# Editing a nanobody against a C-X-C motif chemokine

The target is a C-X-C motif chemokine: MATESSQTFLLLAILVLGLFADPSESQELRCQCIQTQSDFISPKFIAKVLIIPEGAHCNRKEIIVTLKDEKLICLDPEAEWVMDIIKKIV

The starting binder is a nanobody, numbered sequentially along its chain: EVQLVESGGGLVQAGGSLRLFCAASGFTSSNDIHSWLRQAPGKRREWVALINSDGSTDYADSVKDRFTISRDNAKNTVSLQMNSLKPEDTAIYFCARFEIEREDDPIEISIYWGQGTQVTVSS

Predicted complex (target, then binder):
Amino acid sequence: MATESSQTFLLLAILVLGLFADPSESQELRCQCIQTQSDFISPKFIAKVLIIPEGAHCNRKEIIVTLKDEKLICLDPEAEWVMDIIKKIV
Amino acid sequence: EVQLVESGGGLVQAGGSLRLFCAASGFTSSNDIHSWLRQAPGKRREWVALINSDGSTDYADSVKDRFTISRDNAKNTVSLQMNSLKPEDTAIYFCARFEIEREDDPIEISIYWGQGTQVTVSS
């Protein structure tokens, strides 16, 4: 986020006004997952599970799996098979 | 370097018993959960039993009171005693180890699998 022109100054002013309205609605989300999937992944392909709780910069729980081939996949925390796996581990 | 090896599978008649073993080697963490899962042909892998590092256990309803999971931390082995076996218990049985690398912010869990051992229960 940089200020480089008159257009940038206008955008900065709009951001400041947004802070007065509702800071939680005007904040940029810093979640690691852009998209999630609900499709089942056989646990035998999963090498690592990372569970990131909701916090100040991401208002949703994130579940990220690392597959054996090192591919990263974001899982839908609300998918039934995902909740079942997490409940048995955590 | 790390390894889980299952053994003890085989053919047994209905009503019989079988004991599976899982030998763990190369692991350095003691903060772990061991589990047995099984997969019948054409079905998803399903959870069977788990045992925490403190010895506490839990079981799937379908095997409760027939199967017993136990561990020997000194020998790094986990076993599954299977009694009153039924044809529907026929499956490949897998040992799994869940290592809790970080317990909060974020929670990080590593999962390791064995190769599986076949259990066949004939009627």

All structures and changes in binding described here are computed predictions, not measurements.

## 1. I33K

Does I33K strengthen or weaken the predicted complex? It strengthens it greatly, and the edit is carried forward.

In the binder's CDR1 loop, Ile33 rests against target Ile89. Lysine trades that contact for a hydrogen bond to the backbone of target Val90, just past the end of a helix. Backbone carbonyls are often exposed where a helix ends, which may explain why a flexible, positively charged donor suits this spot.

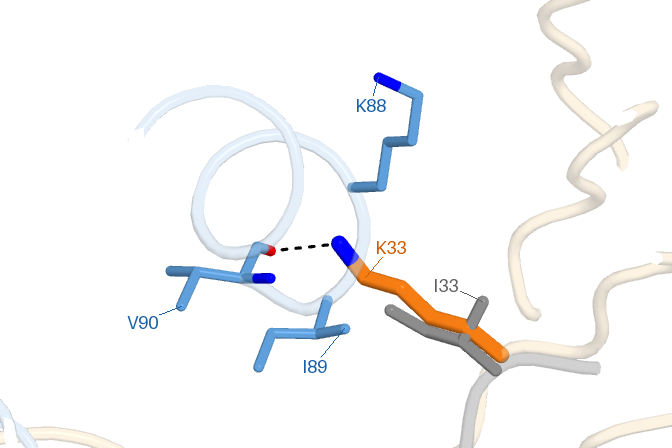
I33K beside target Lys88, Ile89 and Val90, with the old side chain gray, the new one orange and target residues blue. The close-ups each come from a single predicted structure, whose polar contacts are dashed; a bond that most other predictions lack is treated as absent in the text.

## 2. K33R and F98N

Is the variant with K33R and F98N predicted to bind better than, worse than or the same as the best design so far? Worse, so neither edit stays.

Binder Arg33 keeps the hydrogen bond to target Val90 and adds one to the Lys88 backbone. In CDR3, Asn98 touches target Ile89 as phenylalanine does, and also bonds to its backbone. The added bonds may not repay the loss of the aromatic ring, but either edit could be responsible.

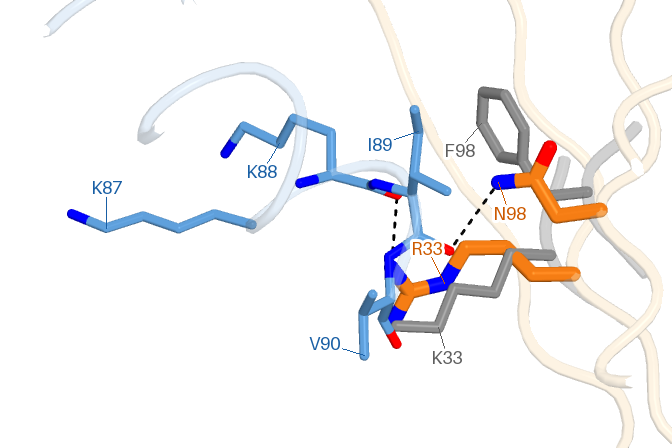
K33R and F98N with target Lys87, Lys88, Ile89 and Val90.

## 3. I109W

Does the I109W variant outperform the best design so far in predicted binding? No, it falls far short, and Ile109 stays.

Ile109 in CDR3 pairs its backbone with target Val49 and nestles against target Ile89 and Val90. Tryptophan keeps the pairing and the Ile89 contact but loses Val90. Elsewhere, binder Lys33 gains a hydrogen bond to the target's Ile89 backbone, while binder Glu108 stops packing against target Lys48. The large ring probably fits poorly between the target's strand and helix.

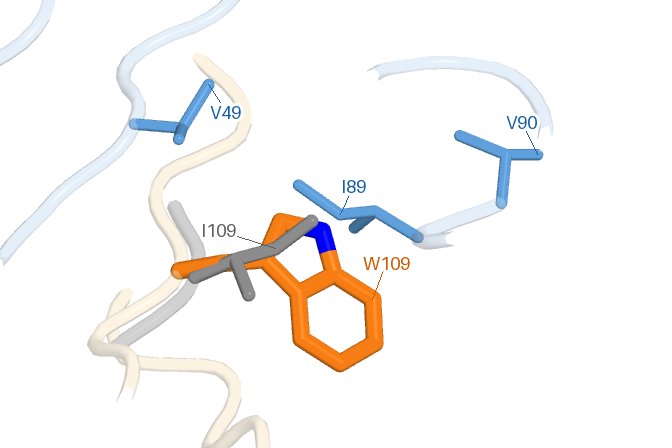
I109W with target Val49, Ile89 and Val90.

## 4. P106L

Does P106L hurt predicted binding? No, binding is essentially unchanged in the model, and Pro106 stays.

This CDR3 proline lies across Leu50 and Ile52 of the target strand, whereas leucine holds only Ile52. Binder Ile109 gains contact with target Val49 and Ile51, but binder Glu108 loses its salt bridge to target Lys48 and its packing against Lys48 and Leu50. The gains and losses may cancel.

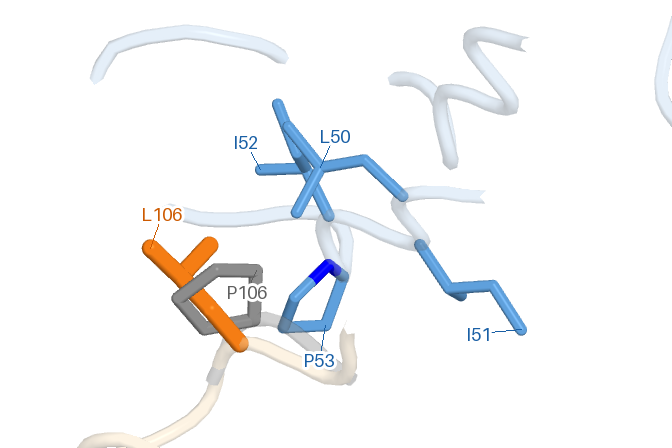
P106L with target Leu50, Ile51, Ile52 and Pro53.

## 5. I107W and E108H

Do I107W and E108H strengthen or weaken the modelled complex? They weaken it severely, and both are dropped.

Before the edits, binder Ile107 meets target Ile51 through both backbone and side chain, while binder Glu108 has its salt bridge to target Lys48 and leans on Leu50. The variant cannot be placed reliably on the target, so its contacts are unknown. Extra bulk or the lost charge could disturb the strand pairing.

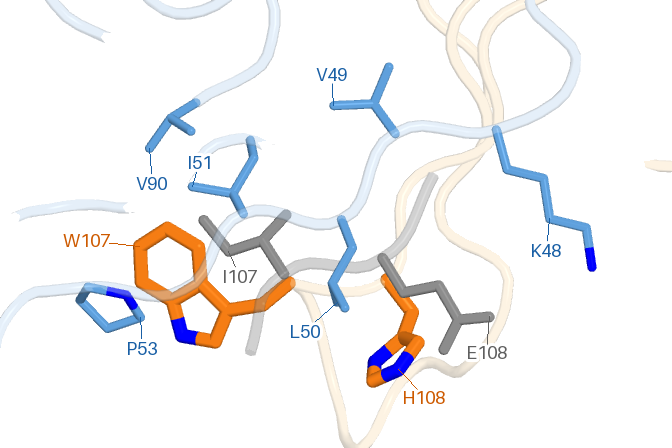
I107W and E108H with target Lys48, Val49, Leu50, Ile51, Pro53 and Val90.

## 6. I100V

Is predicted binding better, worse or the same with I100V? About the same, so the edit is not kept.

Neither isoleucine nor valine at this CDR3 position makes lasting contact with the target, so removing a methyl group probably leaves the interface alone.

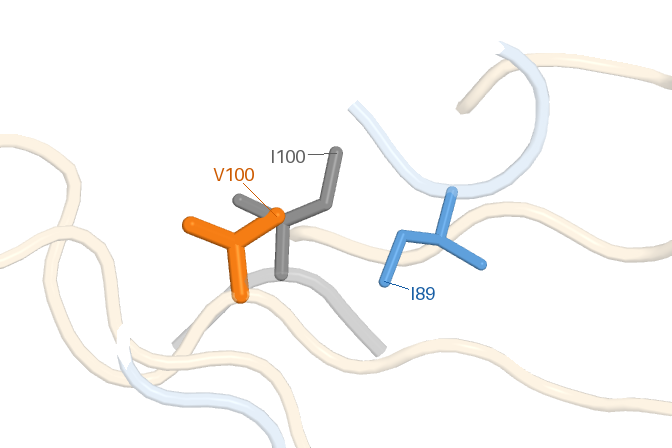
I100V with target Ile89.

## 7. D105G and I109V

Is the variant with D105G and I109V expected to outperform the best design so far? Yes, predicted binding improves, and both edits are carried forward.

Binder Asp105 only grazes target Pro53, and glycine brushes Ile51 and Pro53. Binder Val109 keeps the backbone bond to target Val49 and the contact with Ile89, but gives up Val90. Binder Pro106 also loosens from target Leu50 and Ile52, and binder Glu108 from Leu50.

These losses do not explain the gain. Glycine might relax the loop, or valine might fit more easily, but neither edit is tested alone.

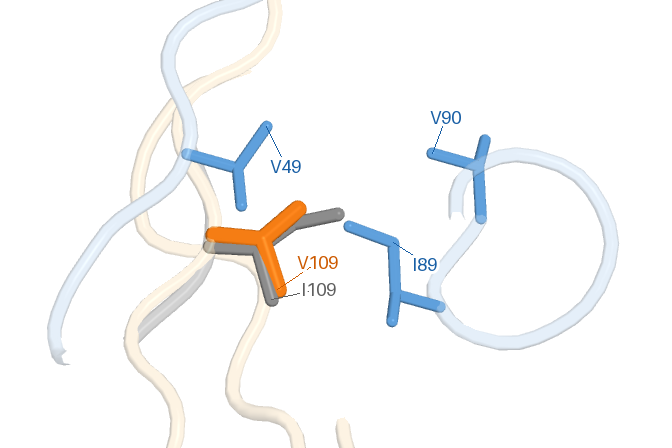
I109V with target Val49, Ile89 and Val90.

## 8. P106Y and V109D

Do P106Y and V109D hurt predicted binding? Yes, badly, and neither is kept.

In the best design so far, Pro106 skims the target from Leu50 to Pro53, and Val109 bonds to target Val49 and touches Ile89. The variant has no dependable modelled arrangement. Placing a charged aspartate among nonpolar side chains is a likely cost, although the tyrosine may contribute.

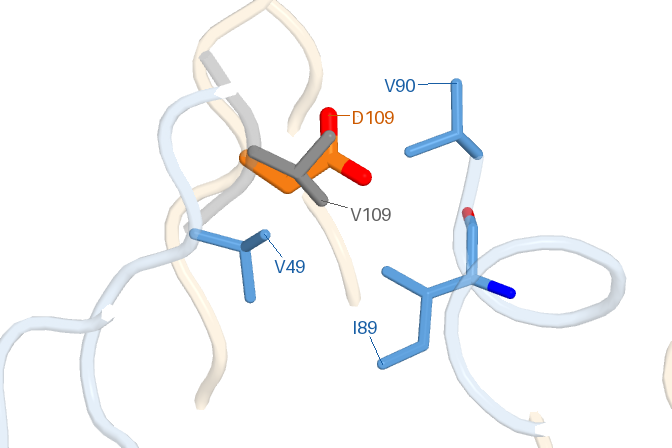
V109D with target Val49, Ile89 and Val90.

## 9. I107V

Does I107V strengthen or weaken the predicted complex? It does neither, and Ile107 stays.

Valine preserves the backbone hydrogen bond and packing with target Ile51, but no longer reaches target Val90. That extra reach appears to matter little.

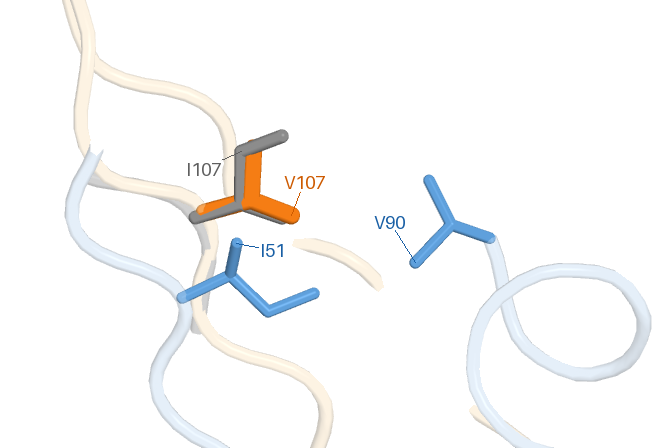
I107V with target Ile51 and Val90.

## 10. P106I

Compared with the best design so far, is the P106I variant better, worse or the same in predicted binding? Better, and the edit is carried forward.

Where proline now only skims the target strand, isoleucine settles onto Leu50 and Ile52. Binder Glu108 regains contact with target Leu50, though binder Lys33 loses packing against target Val90.

Isoleucine is hydrophobic and branches near the backbone, a shape that favors strands and may suit this surface. Leucine brings no gain in variant 4, so hydrophobicity alone may not suffice, but that variant also differs at binder positions 105 and 109.

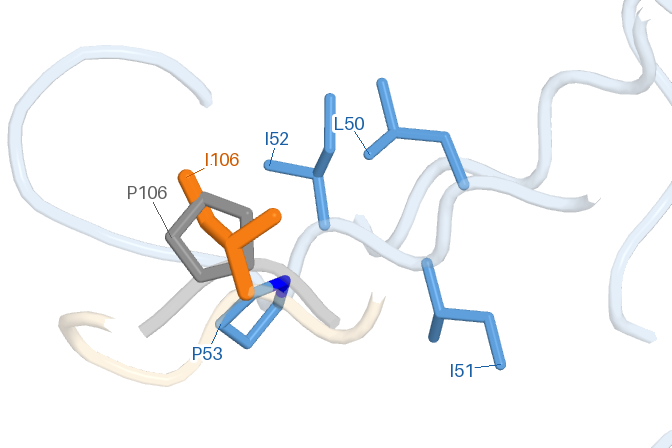
P106I with target Leu50, Ile51, Ile52 and Pro53.

## 11. F98Y and I107V

Does the variant with F98Y and I107V outperform the best design so far? No, predicted binding is on par, and neither edit is kept.

Binder Tyr98 sits against target Ile89 just as phenylalanine does. Binder Val107 keeps the backbone bond to target Ile51 and, this time, touches both Ile51 and Val90. The preserved contacts fit the unchanged outcome.

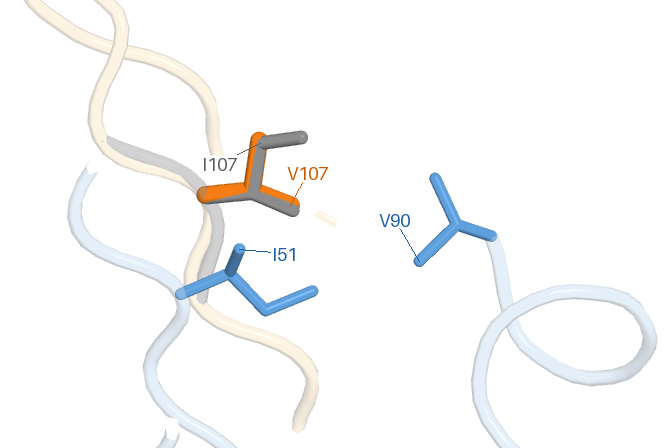
I107V with target Ile51 and Val90.

## 12. V109M

Does V109M hurt predicted binding? Yes, by a wide margin, so Val109 stays.

Methionine retains the backbone bond to target Val49 and the Ile89 contact, and adds packing against Val49. However, binder Lys33 loses a hydrogen bond to the target's Lys88 backbone. Together with the tryptophan result, this suggests that the site prefers compact, branched side chains, and that longer ones disturb their neighbors.

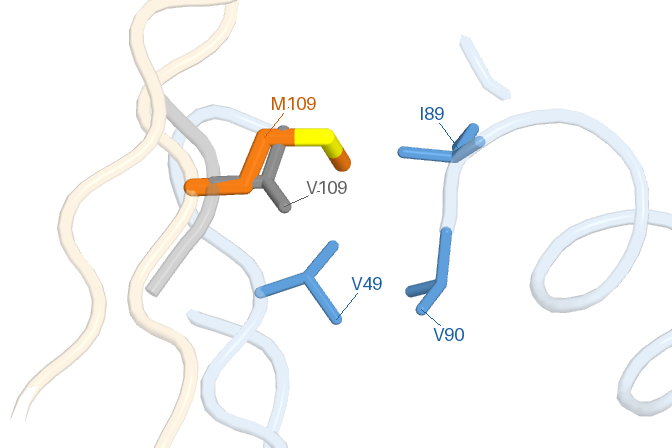
V109M with target Val49, Ile89 and Val90.

## 13. S110N

Does S110N strengthen or weaken the modelled complex? Neither, and Ser110 stays.

Serine and asparagine at this CDR3 position both make only glancing contact with target Ala47 and Lys48, so the side chain probably contributes little.

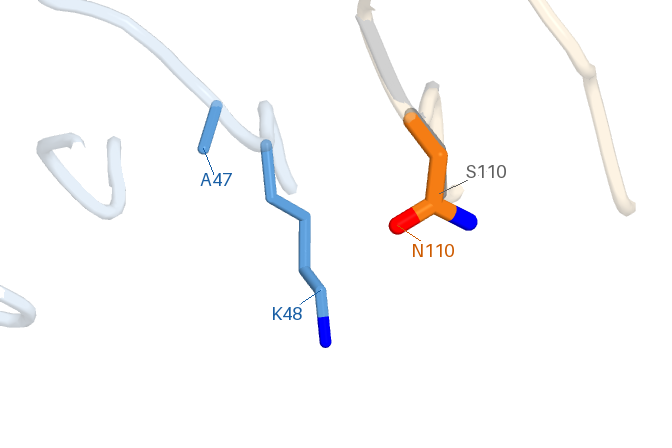
S110N with target Ala47 and Lys48.

## 14. N52T

Is the N52T variant predicted to bind better, worse or about the same? About the same, so Asn52 stays.

This position lies in the binder's CDR2, and neither residue holds a contact with the target, which probably explains the indifference.

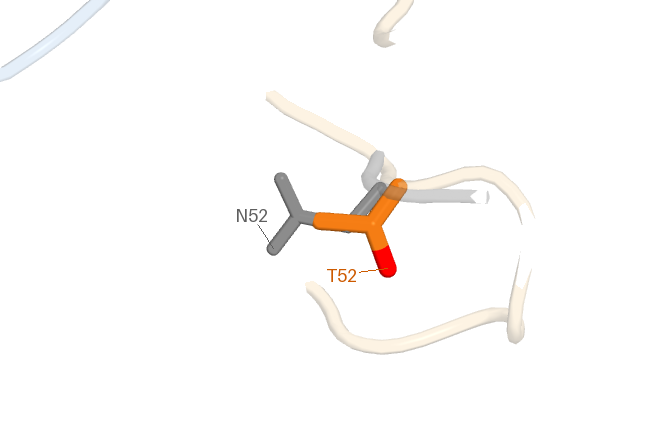
N52T, with no target residue close enough to be drawn.

## 15. F98Y and S110N

Do F98Y and S110N together outperform the best design so far? No, predicted binding is comparable, and both are left behind.

Either ring at binder position 98 meets target Ile89, while position 110 remains at the fringe of target Ala47 and Lys48. Combining the edits reveals no hidden benefit.

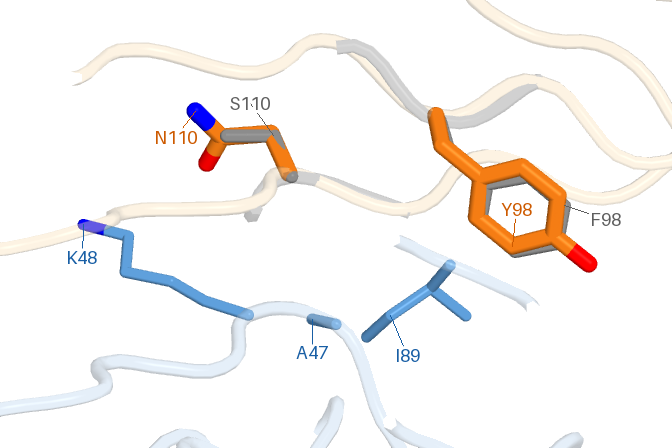
F98Y and S110N with target Ala47, Lys48 and Ile89.

## 16. E108Q

Does E108Q hurt predicted binding? No, it makes essentially no difference, and Glu108 stays.

Glutamine loses both the salt bridge and the packing with target Lys48, but still leans on target Leu50. The charge pair thus appears dispensable, perhaps because water competes well for charged groups at a protein surface.

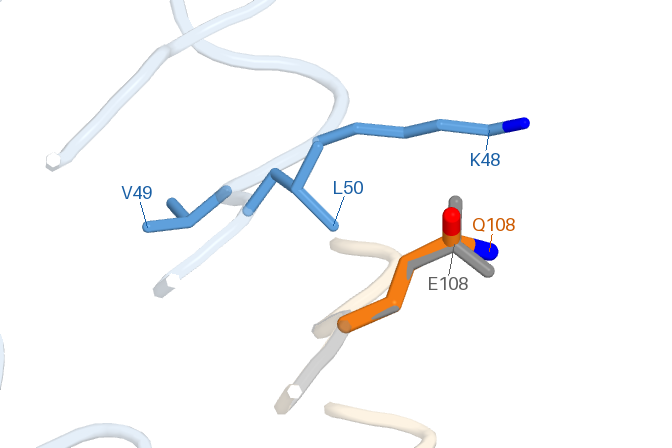
E108Q with target Lys48, Val49 and Leu50.

## 17. E108F and I111K

Do E108F and I111K strengthen or weaken the predicted complex? They weaken it sharply, and both are dropped.

Binder Glu108 engages target Lys48 and Leu50, while Ile111 in CDR3 tucks against target Ile46 and Ala47 and pairs with the Ala47 backbone. No trustworthy placement emerges after the edits. Since losing the salt bridge is tolerated in variant 16, a lysine in the nonpolar site at 111 is a plausible cause, though phenylalanine's bulk cannot be excluded.

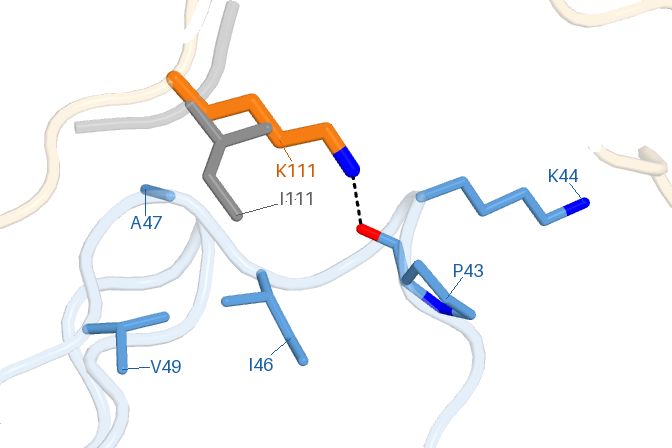
I111K with target Pro43, Lys44, Ile46, Ala47 and Val49.

## What this target wants from a binder

The best design overall carries I33K, D105G, P106I and I109V, and is predicted to bind far better than the starting nanobody.

Its sequence is: EVQLVESGGGLVQAGGSLRLFCAASGFTSSNDKHSWLRQAPGKRREWVALINSDGSTDYADSVKDRFTISRDNAKNTVSLQMNSLKPEDTAIYFCARFEIEREDGIIEVSIYWGQGTQVTVSS

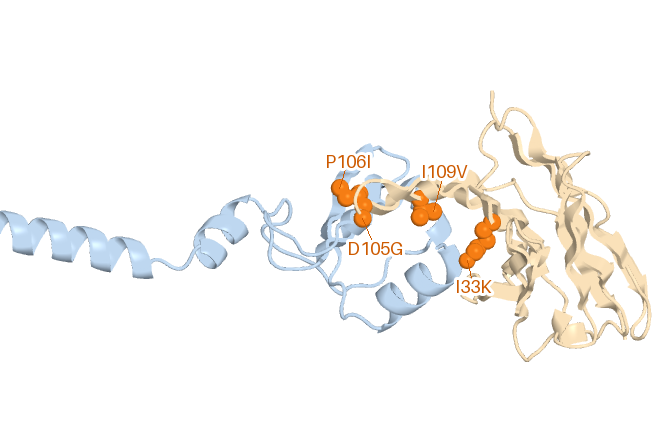
The final complex, with the target pale blue, the binder pale orange and side chains that differ from the start as orange spheres.

The predictions favor a CDR3 that runs along the target's strand, with binder positions 107, 109 and 111 bonding backbone to backbone with target Ile51, Val49 and Ala47. Branched hydrophobic side chains suit this stretch: isoleucine at 106 over target Leu50 and Ile52, isoleucine or valine at 107 and 109, and isoleucine at 111. Position 108 accepts glutamate or glutamine. Glycine at 105 is favored together with valine at 109, though their separate effects are unknown.

At the end of the target's helix, the models favor lysine at binder position 33 to donate hydrogen bonds to the backbone, and accept phenylalanine or tyrosine at 98 against target Ile89. Binder framework residues Arg44, Arg45, Trp47 and Trp113 complete the interface around target Phe40, Pro43, Lys44 and Lys88, but no variant tests them. Conservative edits at binder positions 52, 100 and 110 change little.

The clearest thing to avoid is a long or bulky side chain at binder position 109. Paired edits also suggest, less certainly, avoiding charge at 109 or 111, large rings at 107 or 108, and loss of the aromatic ring at 98.